Client: The target is a serine protease from Roseobacteraceae: MLNGLRAEAGLAPLSASSALEKAARRHARDMARRGFFAHSGSDGSDVMDRARRAGYRPCQIAENIAKGQRSVEEVVADWMTSPGHRRNMLNDGVRDYGMVRGDGNVWVLVLGRDGC

The starting antibody Fv, numbered sequentially along each chain, is: VH: EVQLQESGPSLVKPSQTLSLTCSVTGDSFEVDDFSWIRKFPGNKLEYMGYILYNGDTGYHPSLKSRISITRDTSKNQYYLQLNSVTTEDTATYYCASHSEPVWGAGTTVTVSS VL: DIVLTQSPATLSVTPGDSVSLSCRASQSIGKYLHWYQQKSHESPRLLIKYAYIRVSGIPSRFSGSGSGTDFTLSINSVETEDFGMYFCQQAKQDISTFGGGTKLEIK

A model of the two together, with the target as the first chain:
Amino acid sequence: MLNGLRAEAGLAPLSASSALEKAARRHARDMARRGFFAHSGSDGSDVMDRARRAGYRPCQIAENIAKGQRSVEEVVADWMTSPGHRRNMLNDGVRDYGMVRGDGNVWVLVLGRDGC
Amino acid sequence: EVQLQESGPSLVKPSQTLSLTCSVTGDSFEVDDFSWIRKFPGNKLEYMGYILYNGDTGYHPSLKSRISITRDTSKNQYYLQLNSVTTEDTATYYCASHSEPVWGAGTTVTVSS
Amino acid sequence: DIVLTQSPATLSVTPGDSVSLSCRASQSIGKYLHWYQQKSHESPRLLIKYAYIRVSGIPSRFSGSGSGTDFTLSINSVETEDFGMYFCQQAKQDISTFGGGTKLEIK
């Protein structure tokens, strides 16, 4: 669904990244376990810090979070109807992604490019 | 769960500036985008503009010269300023969050001399 | 600027009837269309997002369909709490627009 939306916008598809997925999963787990919902981690980390800790070497990074959506289709649709979240989804400078649905229906999408 | 409450004057004189506040409570979302929408007499809705979590704004072209949307994240408040109002600006004003689209209760503003 | 035209303006029905409300866009908006219900003295309530995705907690008698320029909100077996205004909203553009609304009223 994400790559279909990018193709409609004339953008290259993104590649799944195990490192970015690991970063996304750790943040989703942190939010669920600690009972908060924010881009800042409970340890003060941002998405750049978390991607680096997961073994990614980001030169560009972006993050969308959401809570409560019941499917990938629903959360992607919500992000695409929000100007800021849509801007991240359609960023032409990113190449990779990691996406997870964590406990409590907390969704995290991390988008990145390494090796600039 | 996000709860939104609009506040401000119910009566504004023509040519003055309308200033409204949206107070956000019960929210674990610190990085959401917000918008202002108004409903005119006769049930016509108009999307006025938005402010993104990074502070970037976008405005309806017809309002661009006289609208300002700002925020104070330390107070969990969002602000609408509409300059040079006329009777055509009489409406119910709503703020809304984007991630769980939740609308405030609305506040009715009458522009009259 | 994308114009949304809702029809009919008023729909008078008896509880138990099934109805369809129309929203037509002046240009293609894909599936980037939301449906709202608004009752008197209340804020709008989102029913359907992305043309067909029912919001959690919305009764299954509500459904949405369509893409491109023609969209439909269907209510199967209208209940007394369903009377009120219904609006469509396009979310393809950063500055969205709304339809003029359909009033669903008791016959």

Consultant: Every structure and effect described here comes from computational prediction of the interface, not from measurement.

Client: What do light A91F and Q93T do in CDR-L3?

Consultant: The pair is predicted to be harmless but no real help, so the baseline stays. F91 keeps alanine's contact with target T81, reaches M80 and adds a backbone hydrogen bond to R86, while light Y32 loses T81. Either residue at light 93 only grazes target R86.

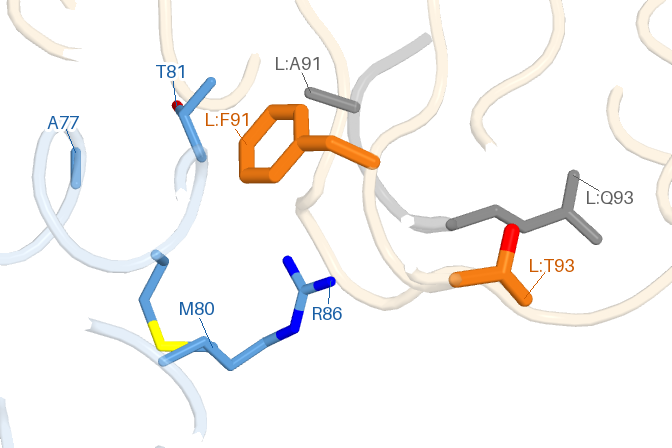
Light A91F and Q93T near target M80, T81 and R86, with old side chains gray, new ones orange and target residues blue. Dashes in these pictures mark polar contacts in a single prediction; a bond that most other predictions lack is treated as absent in the text.

Client: How about heavy S99R with light Y32L and R54S?

Consultant: This variant is expected to enhance affinity and becomes the baseline. In CDR-H3, the long R99 reaches target F37, where serine only brushed Q69 and H85. Light L32 in CDR-L1 keeps a hydrophobic contact with target M80, and light S54 retains the backbone hydrogen bond to R70. Light K92 gains one to R86. No single mutation can take the credit.

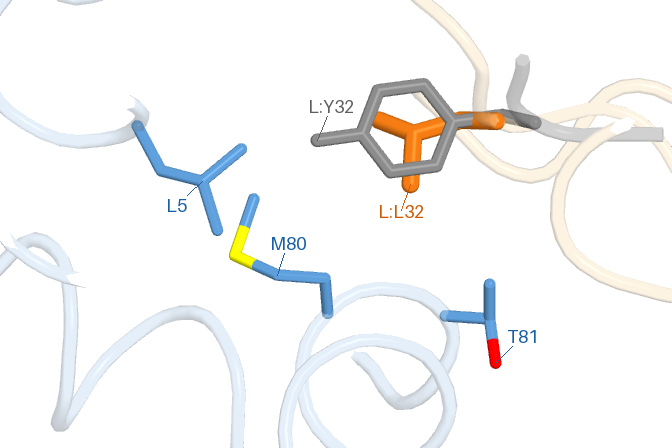
Light Y32L with target L5, M80 and T81.

Client: And heavy D33L and Y53T with light Y52D?

Consultant: That is a predicted loss. In CDR-H1, L33 touches target P83 but cannot form aspartate's hydrogen bond to S82. Heavy T53 loses the tyrosine's contact with target H39. In CDR-L2, D52 gives up both packing and hydrogen bonding with target E73, which probably repels an acid.

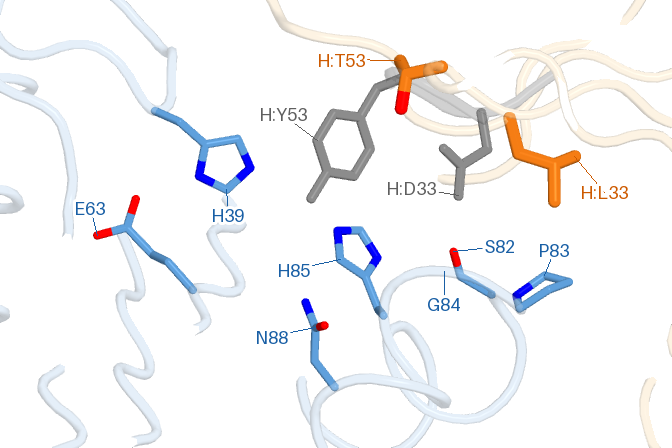
Heavy D33L and Y53T with target H39 and S82 through H85.

Client: What happens with light Y52H and I53T?

Consultant: They are expected to reduce affinity sharply. In CDR-L2, Y52 hydrogen bonds to target E73 and I53 lies against E73 and E74, but neither replacement holds a steady contact. The smaller side chains seem unable to reach this helix.

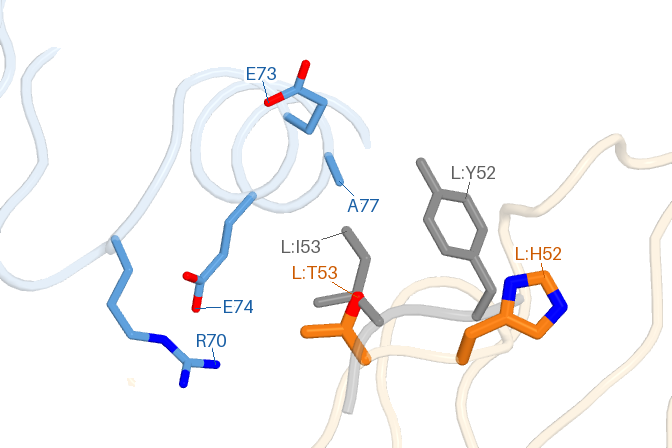
Light Y52H and I53T with target R70, E73, E74 and A77.

Client: What about heavy D33E and R99K?

Consultant: Predicted affinity is essentially unchanged, and the baseline stands. E33 keeps the hydrogen bond to target S82 and adds one to the G84 backbone, so a longer acid appears to fit. K99 loses arginine's contact with target F37, and the two effects may offset each other.

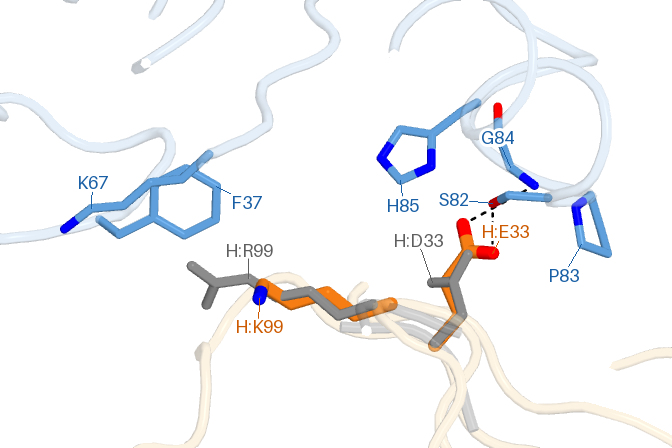
Heavy D33E and R99K with target F37, K67, S82 and G84.

Client: How do light K49D and S56W fare?

Consultant: They bring a large predicted loss. K49, a framework residue, forms salt bridges with target E74 and D78, whereas aspartate puts a negative charge beside D78. W56 in CDR-L2 makes fuller contact with target R70 than serine does, but the pose shifts and light Y52 and I53 lose contacts. Charge repulsion is a likely contributor.

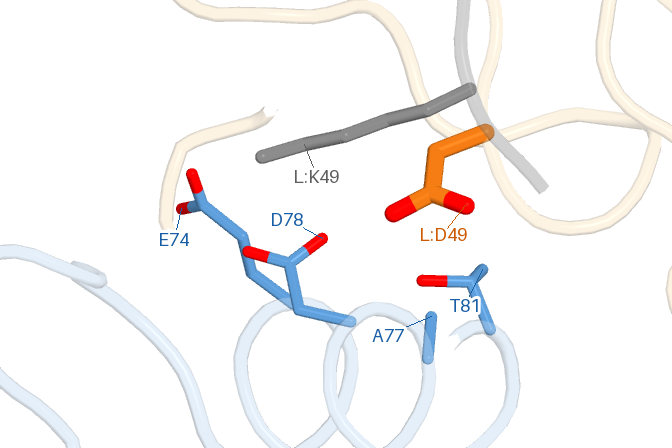
Light K49D with target E74, A77, D78 and T81.

Client: And light Y50F with Q93Y?

Consultant: The pair is predicted to be harmful. F50 in CDR-L2 lacks the hydroxyl but still rests against target M1 and A77, and Y93, like glutamine, only skims R86. The contacts don't explain this result.

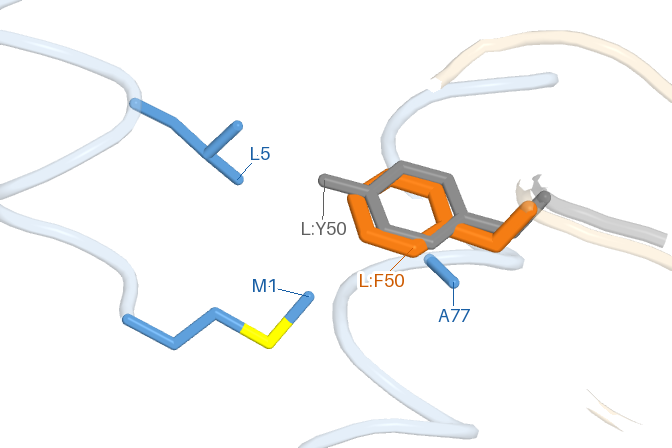
Light Y50F with target M1, L5 and A77.

Client: What do light K49H and K92W do?

Consultant: Expected affinity falls steeply. H49 touches target A77 and hydrogen bonds to D78, but the mostly neutral histidine loses lysine's salt bridges. W92 in CDR-L3 keeps the backbone bond to target R86 and reaches E8, which apparently cannot compensate.

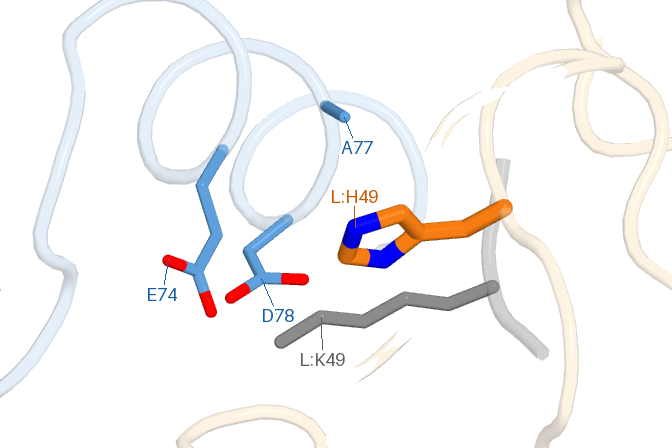
Light K49H with target E74, A77 and D78.

Client: How about heavy L52I with light A91F?

Consultant: This is a predicted gain, and both enter the baseline. In CDR-H2, I52 covers target P83 as well as G84. Light F91 keeps alanine's contacts with target T81 and R86. Heavy V31 and D33 gain hydrogen bonds to target H85 and G84 respectively, suggesting a closer fit around that segment. The earlier variant with A91F is neutral, but its other residues differ, so credit remains shared.

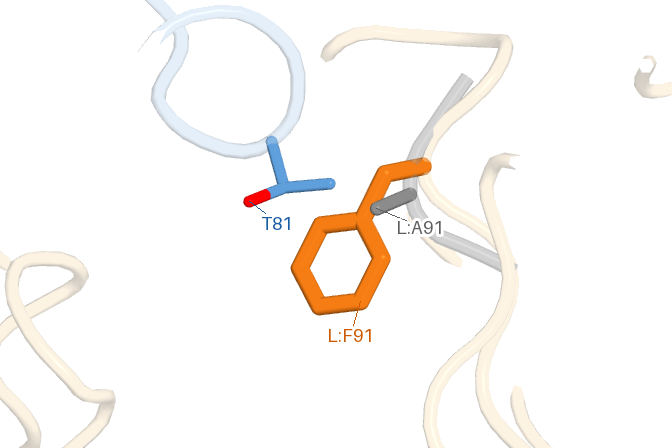
Light A91F with target T81.

Client: What about heavy D27E and R99H with light K49G?

Consultant: The combination is predicted to be very harmful. E27 in CDR-H1 preserves the salt bridge to target K67, and heavy H99 keeps F37 and adds A66. Light G49 has no side chain to offer target E74 and D78, and light Y52 loses E73. The missing lysine is the likeliest cause.

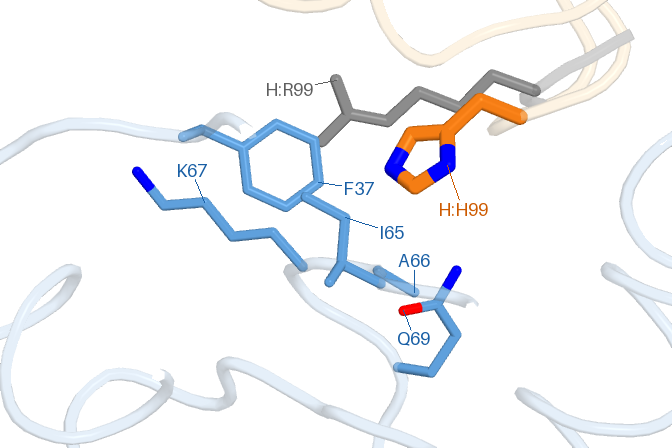
Heavy R99H with target F37, A66 and K67.

Client: And heavy D27W with D33W?

Consultant: They are expected to reduce affinity greatly. W27 forfeits the salt bridge to target K67. W33 still hydrogen bonds to target S82 but drops aspartate's bonds to the G84 and H85 backbone, while heavy I52 loses P83 and G84. The bulky ring may crowd a site suited to a compact hydrogen bond acceptor.

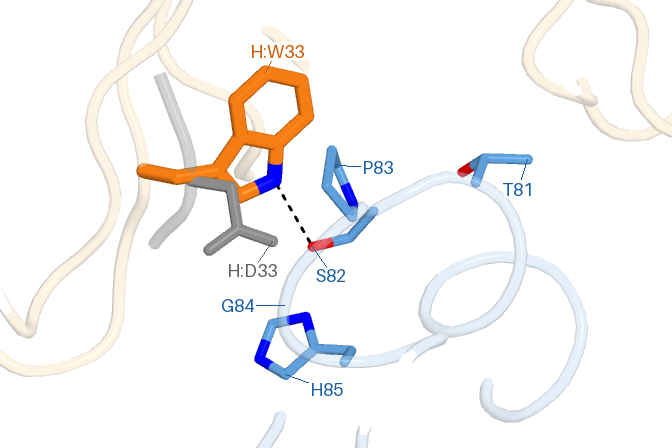
Heavy D33W with target T81 through H85.

Client: What happens with heavy Y50I and Y53W in CDR-H2?

Consultant: The prediction is a loss of affinity. I50 still touches target P83. W53 lies against target G84 and H85 but lacks tyrosine's hydrogen bond to N88. Heavy D33 and I52 also lose P83, so the surrounding fit seems to loosen.

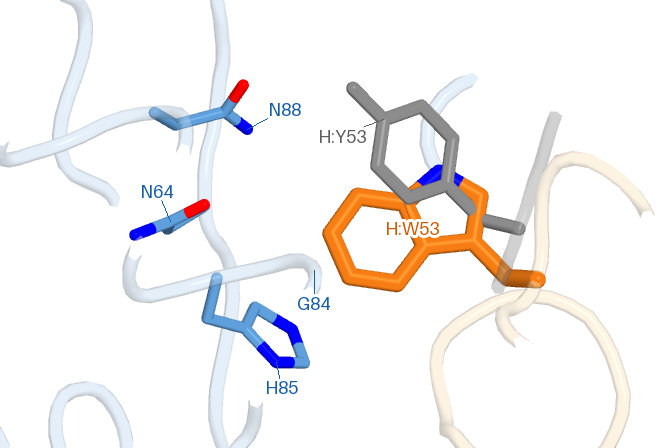
Heavy Y53W with target G84, H85 and N88.

Client: How do heavy V31I and light Y50S and D94E fare?

Consultant: Together they are expected to reduce affinity. In CDR-H1, I31 keeps target F37, H39 and I65 but loses A38 and the backbone bond to H85. The small light S50 loses target M1 and scarcely reaches A77. In CDR-L3, E94 moves its salt bridge from target R86 to R87 and leaves P83. Any of these could contribute.

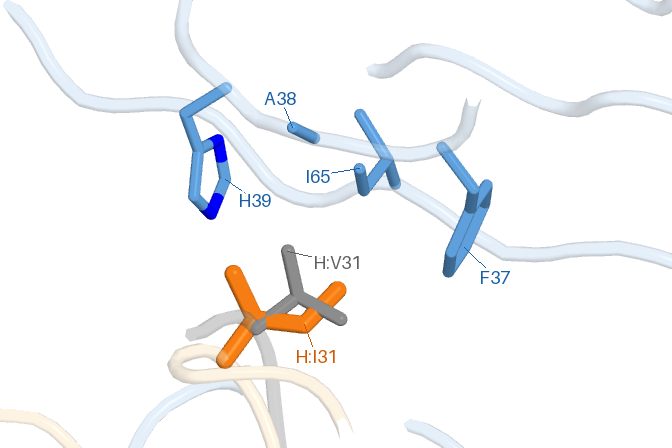
Heavy V31I with target F37, A38, H39 and I65.

Client: What about heavy Y53S with light K49N and Y50V?

Consultant: A large loss is predicted. Heavy S53 no longer reaches target G84 or N88, and light V50 keeps A77 but loses M1. Light N49 hydrogen bonds to target D78 and the A77 backbone, yet, as with histidine, neutral bonds seem a poor substitute for salt bridges.

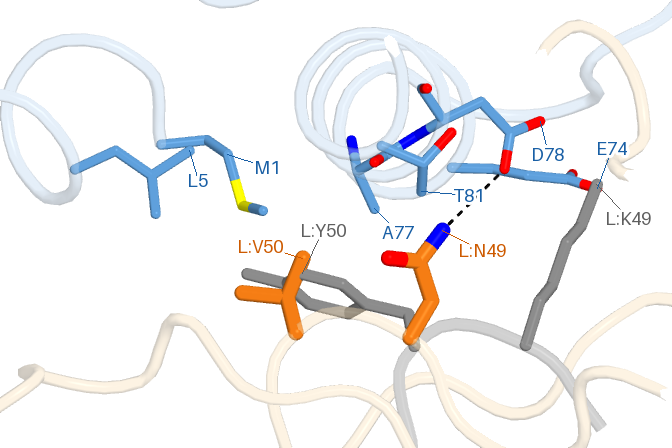
Light K49N and Y50V with target M1, E74, A77 and D78.

Client: And heavy I52T with light D94Y?

Consultant: These are predicted to be helpful, and the baseline takes both. Heavy T52, branched like isoleucine, stays against target P83 and G84. Light Y94 trades the salt bridge with target R86 for packing against it and keeps P83; aromatic rings often suit arginine and proline. Heavy Y50 gains a hydrogen bond to target R87, and heavy Y53 adds H39 and H85. Neither mutation's share is isolated.

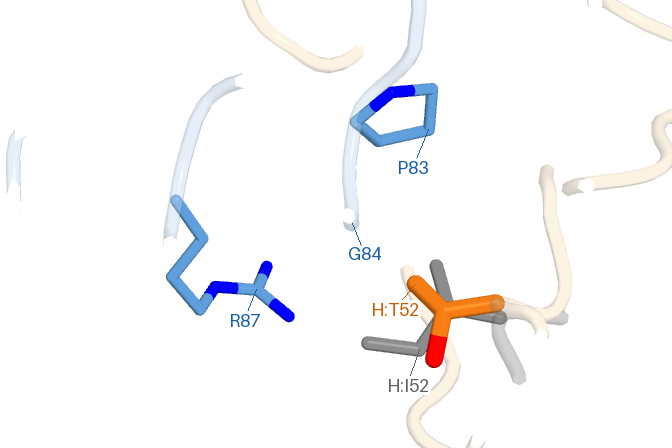
Heavy I52T with target P83, G84 and R87.

Client: What do heavy Y53S and light L32D do?

Consultant: Predicted affinity drops markedly. Heavy S53 gives up all of tyrosine's contacts, with target H39, G84, H85 and N88. Light D32 exchanges hydrophobic contact with target M80 for a salt bridge to R86, which apparently does not repay the lost packing.

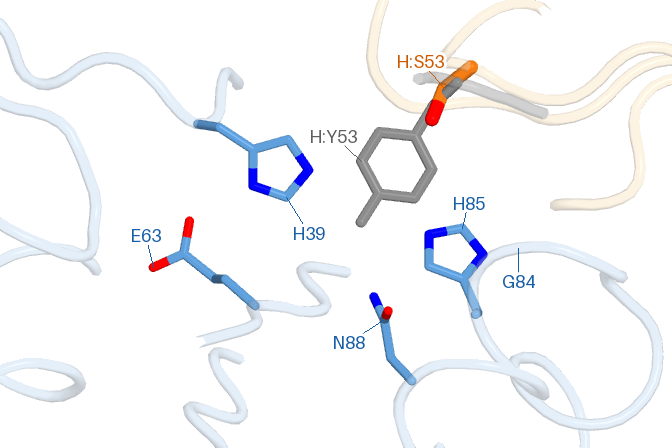
Heavy Y53S with target H39, G84, H85 and N88.

Client: How about heavy R99Y with light S54N and Y94R?

Consultant: That is a large predicted loss, and the variant cannot be placed reliably, so its contacts are unknown. In the baseline, heavy R99 touches target F37, light S54 hydrogen bonds to R70, and light Y94 lies against P83 and R86. An arginine beside target R86 might be repelled, but that is conjecture.

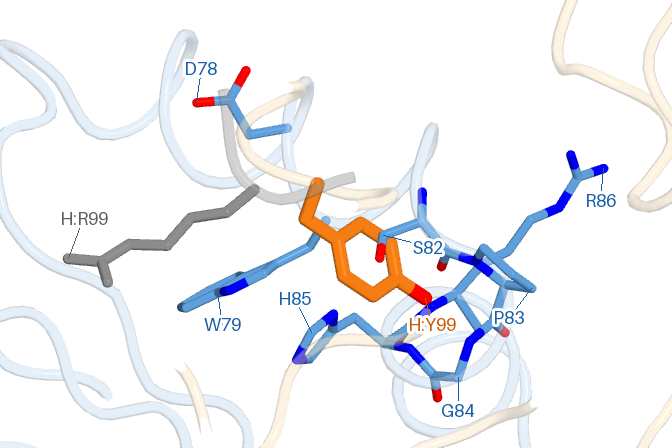
Heavy R99Y, laid onto the baseline's pose, with target D78, W79 and S82 through R86.

Client: Which design comes out best overall?

Consultant: The one carrying heavy L52T and S99R with light Y32L, R54S, A91F and D94Y. Its predicted affinity is far above the starting design's, and its interface is modelled with confidence: VH: EVQLQESGPSLVKPSQTLSLTCSVTGDSFEVDDFSWIRKFPGNKLEYMGYITYNGDTGYHPSLKSRISITRDTSKNQYYLQLNSVTTEDTATYYCASHREPVWGAGTTVTVSS VL: DIVLTQSPATLSVTPGDSVSLSCRASQSIGKLLHWYQQKSHESPRLLIKYAYISVSGIPSRFSGSGSGTDFTLSINSVETEDFGMYFCQQFKQYISTFGGGTKLEIK

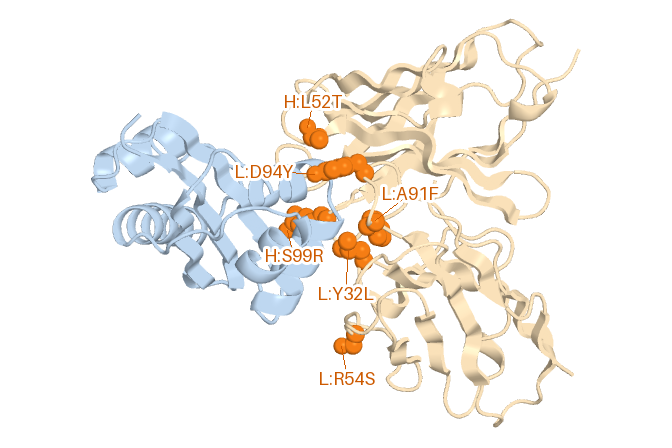
The final complex, with the target pale blue, the binder pale orange and side chains that differ from the start as orange spheres.

Client: So what does this target want from a binder?

Consultant: Mutations come in groups here, so each preference is an inference. Against the target's acidic helix, the predictions favor a positive lysine at light 49 for E74 and D78, with light Y52 and I53 covering E73 and E74 and light Y50 meeting M1 and A77. Every variant replacing that lysine shows a large predicted loss.

Around target S82 through N88, they favor an acid at heavy 33 for hydrogen bonding, a compact branched residue at heavy 52, and tyrosines at heavy 50, heavy 53 and light 94. Heavy V31 and R99 meet target F37, light L32 meets M80, and heavy D27 and D56 pair with K67 and R87.

The predictions argue against acids at light 49 or 52, large hydrophobic side chains at heavy 33, and small residues in place of the contacting tyrosines.